Researcher: The target is a dodecin domain-containing protein from an Actinomycetes bacterium: MAPFQEGGSPMPVEKSIDLYATGASVEAAVTEAVERASLTLRGLKSFEVVEVGGTVDDDGALTYRVLVRIWFTIKEQVHE

The starting design is a 90-residue minibinder: SSEAELIEELRDNIAGFIEGQAEYIAKSPDKEDFPVRANIDLDFDPDSEDMKKFIAYFKSLEEDIKRRLPVELEIEFSKGEMRIFIKRRQ

Predicted starting complex, target first:
Amino acid sequence: MAPFQEGGSPMPVEKSIDLYATGASVEAAVTEAVERASLTLRGLKSFEVVEVGGTVDDDGALTYRVLVRIWFTIKEQVHE
Amino acid sequence: SSEAELIEELRDNIAGFIEGQAEYIAKSPDKEDFPVRANIDLDFDPDSEDMKKFIAYFKSLEEDIKRRLPVELEIEFSKGEMRIFIKRRQ
Repeated sequence: MAPFQEGGSPMPVEKSIDLYATGASVEAAVTEAVERASLTLRGLKSFEVVEVGGTVDDDGALTYRVLVRIWFTIKEQVHE
Repeated sequence: SSEAELIEELRDNIAGFIEGQAEYIAKSPDKEDFPVRANIDLDFDPDSEDMKKFIAYFKSLEEDIKRRLPVELEIEFSKGEMRIFIKRRQ
């Protein structure tokens, strides 16, 4: 879901990138994906979790895998 | 022309992301679980001259990064989708 609180441009300057991440919990995996993206990707605005899955090892331990959709602006010029 | 400017801004942002992630992975402790796997819907004509230039730019960037950094990097284009994979070279 794109950020849509900005005024009525019919051609949004927003794009998304879907990042996979893993972790011991959903929260840890999502946080890592977003924080790593924020280091180098400009204009980050929001994220959503598109998929959650995981694996169960022989000891019953869980590893979560998430697909995070991260929304960013290409050229953020908002007049007020 | 406004579309061309947006494509160039997108190109530059994605390029900065790829290069920055590759540098981060190259300088991290030797851990196998630091890969990047990403997908981006480009939403422009896959047969356009702008798309051809976009693809050529990233193929050149891929080659340059793999020459300079100890990473494996794959950038693939299919049906207006860009797929990126980066991991430390073992």

How does it sit?

Modeller: All structures and binding outcomes here are computed, not measured. The binder's first strand pairs with the target's strand at K15, D18 and Y20. Its first helix covers the target's hydrophobic I17, L19, F72 and I74 and reaches target R36 and R42. This design is the baseline until something outranks it.

Researcher: The first step changes the binder's L to A at position 10, Q to N at 21 and F to M at 34. L10 touches target K15, F72 and I74; the others hydrogen-bond to target R36.

Modeller: It ranks worse. A10 keeps only target I74, and the bonds to R36 disappear. A10 and N21 probably lack the reach.

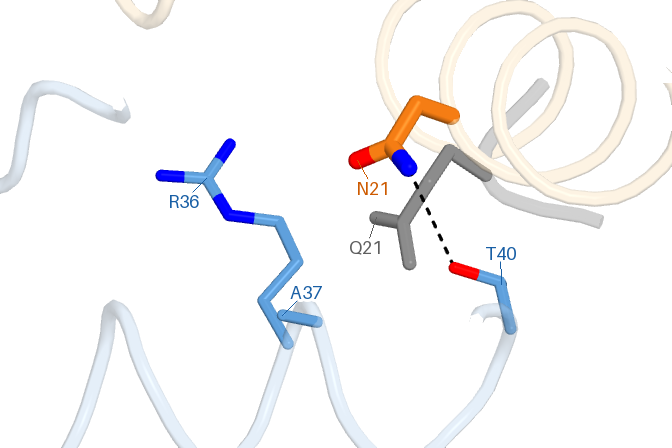
Q to N at position 21 near target R36 and T40, with the old side chain gray, the new orange and target residues blue. Here and below, any dashes link polar atoms that lie close in one sampled model; the description keeps to bonds found in a majority of the models.

Researcher: What about N to W at position 13, Q to R at 21 and D to A at 43? The originals bond to target R42, R36 and K15, respectively.

Modeller: Predicted binding is greatly reduced, with no reliable placement. Repulsion between binder R21 and target R36 may contribute.

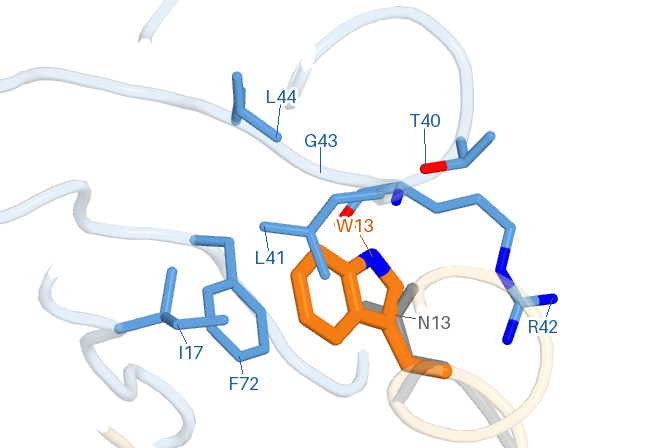
N to W at position 13, overlaid on the baseline pose near target R42 and F72.

Researcher: And L to R at position 10, N to K at 13 and I to L at 40? L10 and N13 touch target F72; I40 touches target I17.

Modeller: That comes out far behind in the prediction, its pose uncertain. Added positive charges may sit poorly near target K15 and R42.

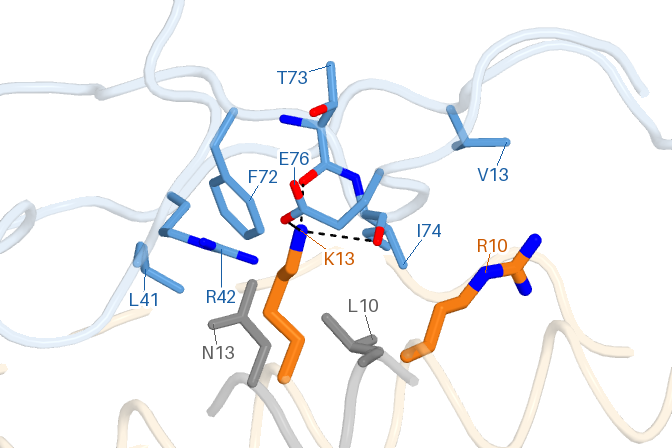
N to K at position 13 and L to R at 10, near target R42, F72 and I74.

Researcher: Take F to A at position 17, A to R at 38 and I to F at 40. All three originals contact target I17.

Modeller: A large predicted loss, without a dependable pose. Hollowing one part of this hydrophobic patch while crowding another could spoil the fit.

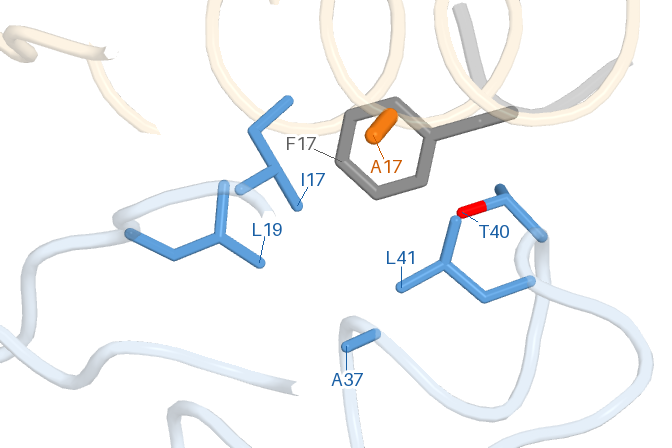
F to A at position 17, near target I17 and L19.

Researcher: How about E to D at position 9, N to Q at 13 and Q to E at 21? E9 touches target I74, N13 bonds to target R42's backbone, and Q21 to target R36 and T40.

Modeller: Predicted binding is improved, making this the baseline. D9 and E21 form salt bridges with target R42 and R36, respectively. D9 and Q13 also gain hydrogen bonds to the target backbone at K75 and T73. Charge pairing and glutamine's longer reach probably help, though their shares are unknown.

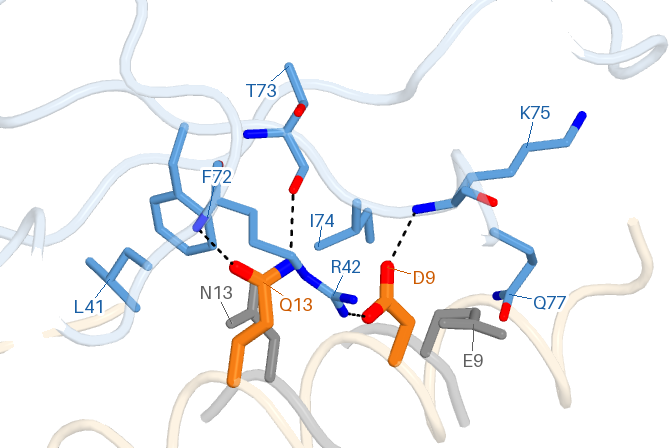
N to Q at position 13 and E to D at 9, near target R42, T73 and K75.

Researcher: Next, S to N at position 1, L to Q at 6 and D to W at 9? S1 has no lasting contact, L6 touches target V13, I74 and K75, and D9 pairs with target R42.

Modeller: A weaker binder is expected. Q6 keeps only target V13, and W9 only target I74. Bulk apparently fails to replace the salt bridge and packing.

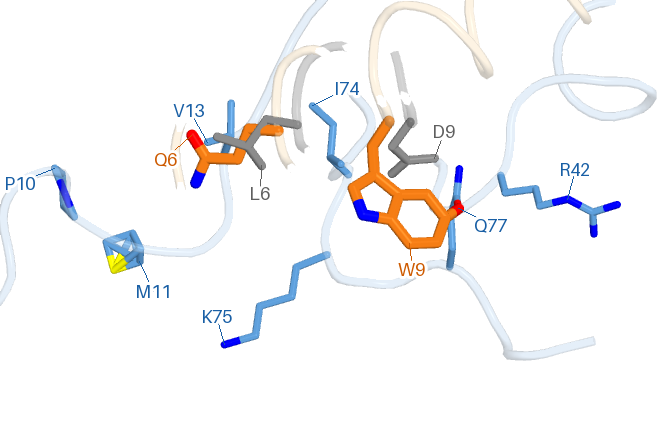
D to W at position 9 and L to Q at 6, near target V13, R42 and I74.

Researcher: Consider Q to R at position 13, F to V at 34 and L to F at 42. Q13 bonds to target R42 and T73, F34 touches target T22, and L42's backbone bonds to target K15.

Modeller: It ranks far worse. R13 retains its bonds but probably repels target R42, while V34 and F42 merely graze their partners.

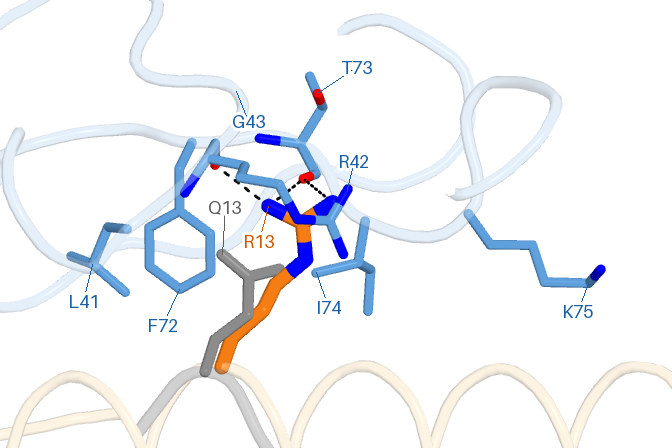
Q to R at position 13, near target R42 and T73.

Researcher: And F to I at position 17, K to D at 31 and L to Q at 42? F17 rests against target I17, L19, A37 and L41, K31 skims target E32, and L42 bonds to target K15.

Modeller: Predicted binding is reduced. The new isoleucine misses target L19, and backbone bonds to target K15 and Y20 vanish, suggesting looser strand pairing.

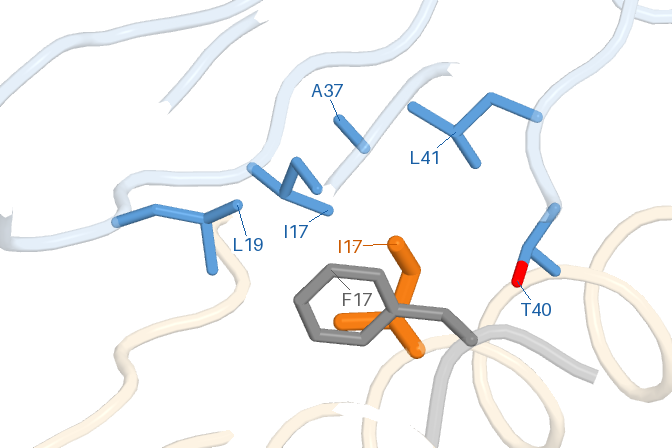
F to I at position 17, near target I17 and L19.

Researcher: What of L to F at position 6, L to K at 10 and F to Y at 17? Both leucines touch target I74; F17 covers target I17 and L19.

Modeller: This step ranks far worse, with no trustworthy pose. Burying a charge and a hydroxyl against hydrophobic residues may be costly.

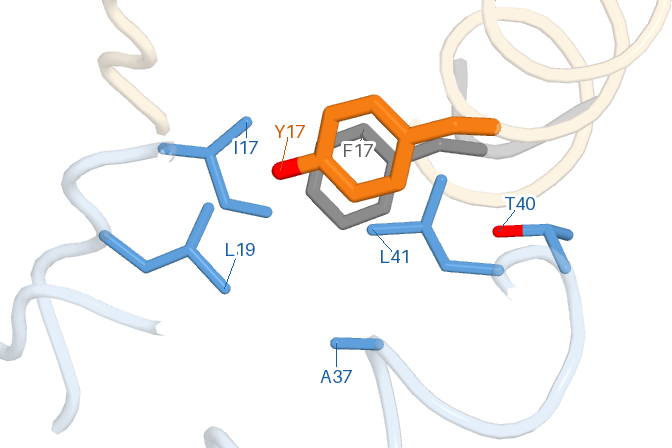
F to Y at position 17, near target L19 and L41.

Researcher: Now F to L at position 17, F to T at 34 and I to F at 40? F17 and I40 share target I17; F34 touches target T22.

Modeller: The predicted loss is large. Binder L17 keeps only target I17, and T34 loses steady contact. F40 adds target F72, apparently without compensating.

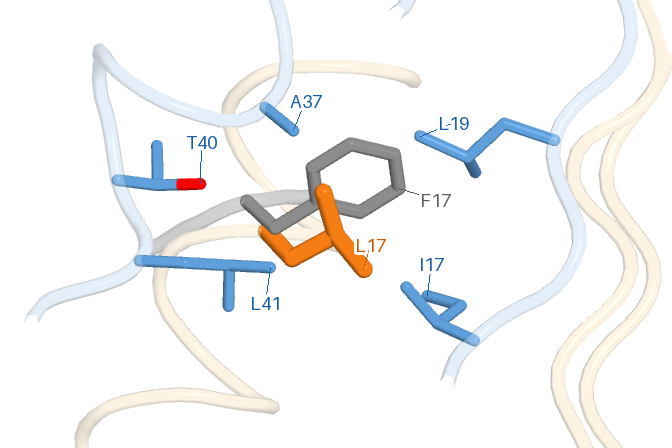
F to L at position 17, near target I17 and L19.

Researcher: Suppose F to L at position 17 comes with L to F at 10 and F to L at 44. L10 and F44 both touch target K15.

Modeller: A much weaker binder is expected. F10 preserves leucine's contacts, but L44 disengages and L17 again reaches only target I17. Leucine seems to cover too little at position 17.

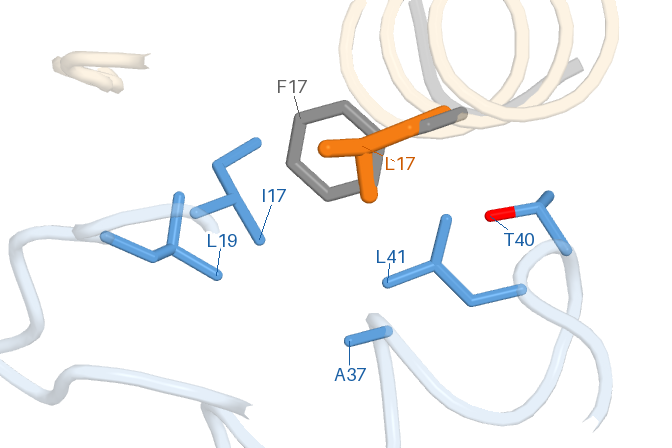
F to L at position 17, near target I17, A37 and L41.

Researcher: How about Q to E at position 13, K to Y at 31 and L to R at 42? The originals meet target R42, E32 (faintly) and K15, respectively.

Modeller: It falls far behind in the prediction. Y31 bonds to target R36, but E13 loses its backbone partners, plausibly because glutamate cannot donate hydrogen bonds. The new arginine also approaches positively charged target K15.

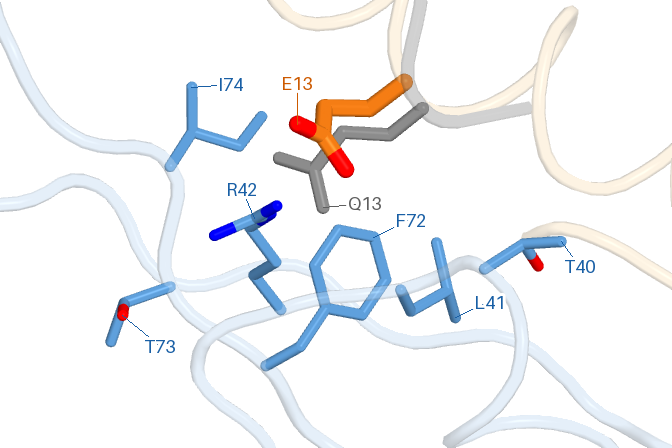
Q to E at position 13, near target R42 and T73.

Researcher: Take Q to L at position 13, Y to E at 24 and A to G at 38. Q13 bonds to target R42 and T73, Y24 meets target E32 and R36, and A38 touches target I17 and L19.

Modeller: Predicted binding drops sharply. L13 touches target L41 and F72 without hydrogen bonds, E24 and G38 contribute little contact, and D9's salt bridge breaks. These losses probably compound.

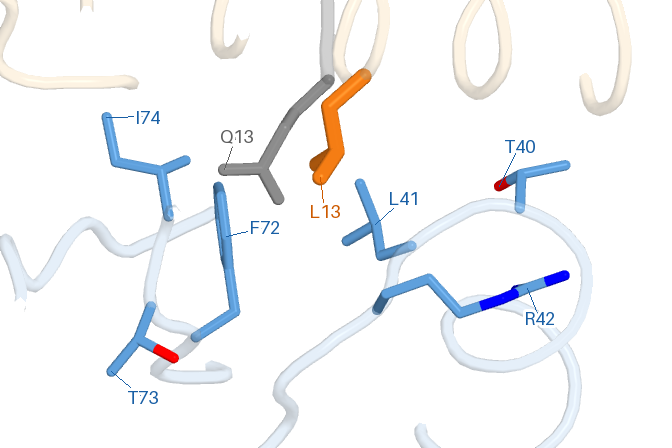
Q to L at position 13, near target L41 and F72.

Researcher: And Y to R at position 24, R to E at 37 and N to S at 39? Y24 meets target E32 and R36; the others pair through their backbones with target Y20 and D18.

Modeller: That comes out ahead in the prediction and becomes the baseline. Strand pairing persists, and E37 adds a salt bridge to target R65. This may outweigh R24's like charge beside target R36, though no mutation is isolated.

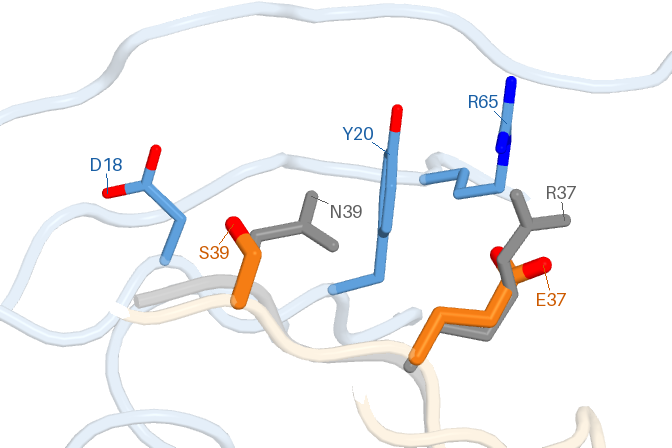
R to E at position 37 and N to S at 39, near target D18, Y20 and R65.

Researcher: What about S to R at position 1, L to E at 10 and S to H at 39? S1's backbone now bonds to target E76, L10 touches target F72 and I74, and S39 pairs with target D18.

Modeller: It ranks worse, although R1 forms a salt bridge with target E76 and H39 stays paired. E10 loses target F72; charge probably suits that surface poorly.

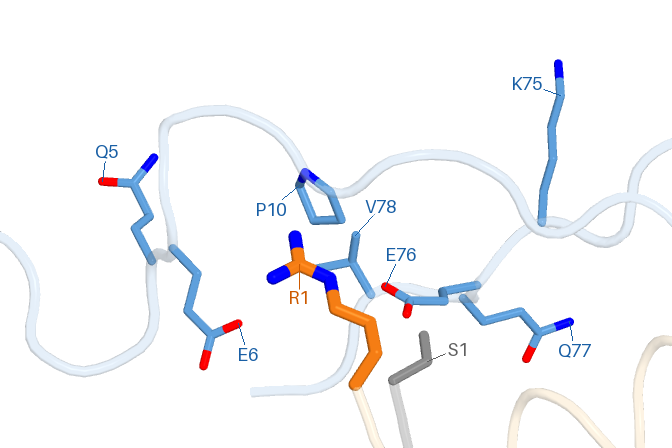
S to R at position 1, near target E76.

Researcher: Consider S to H at position 2, D to Y at 9 and V to Q at 36. S2 has no stable partner, D9 engages target R42, I74 and K75, and V36 brushes target L19 and R36.

Modeller: A predicted loss. H2 grazes target E76 and Q36 bonds to target Y20, but Y9 keeps only target I74 and Q13 sheds contacts. D9 may help hold its neighbour in place.

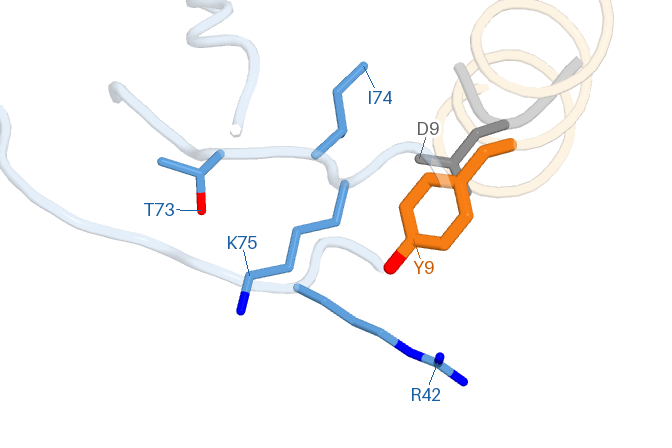
D to Y at position 9, near target R42 and I74.

Researcher: And L to N at position 10, Q to F at 13 and F to Y at 34? L10 and Q13 share target F72; F34 touches target T22 and T63.

Modeller: It ranks far worse. The binder shifts: N10 bonds to target K15, F13 lies against target I17 and F72, among others, and Y34 meets target E32. The shift seemingly costs L6's packing and D9's bridge to target R42.

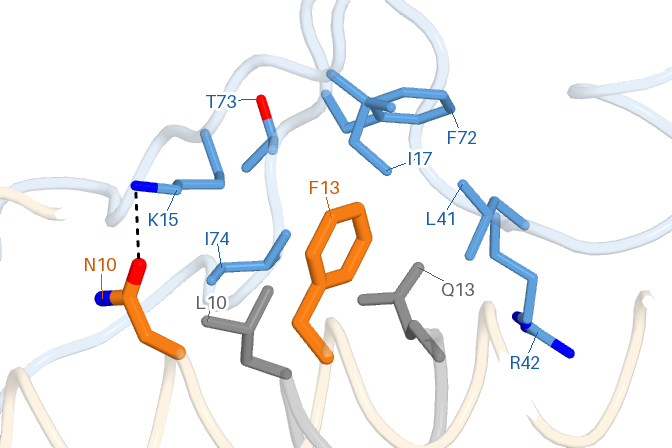
Q to F at position 13 and L to N at 10, near target K15 and F72.

Researcher: Which design is best overall?

Modeller: The one carrying D9, Q13, E21, R24, E37 and S39. It ranks far better than the start, with a confidently predicted interface: SSEAELIEDLRDQIAGFIEGEAERIAKSPDKEDFPVEASIDLDFDPDSEDMKKFIAYFKSLEEDIKRRLPVELEIEFSKGEMRIFIKRRQ

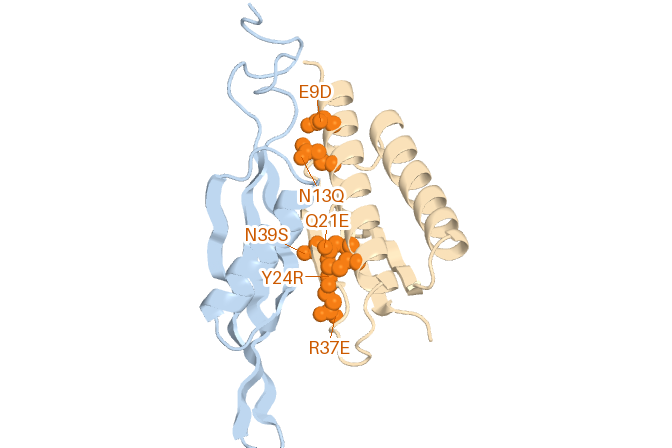
The final complex, with the target pale blue, the binder pale orange and side chains that differ from the start as orange spheres.

Researcher: What does this target want from a binder?

Modeller: Because mutations come in groups, individual preferences are inferred. The predictions favor acids at binder positions 9, 21 and 37, facing target R42, R36 and R65, and a neutral hydrogen-bond donor, glutamine, at 13. They favor leucines at 6 and 10 against target I74, with F17, small A38 and I40 around target I17. Backbone pairing along binder positions 37 to 42 aligns the strand.

They disfavor smaller or more polar residues at 17, polar or charged ones at 10, aromatics at 9, and charged or hydrophobic replacements at 13. In these steps, new peripheral contacts do not make up for disturbing those central positions.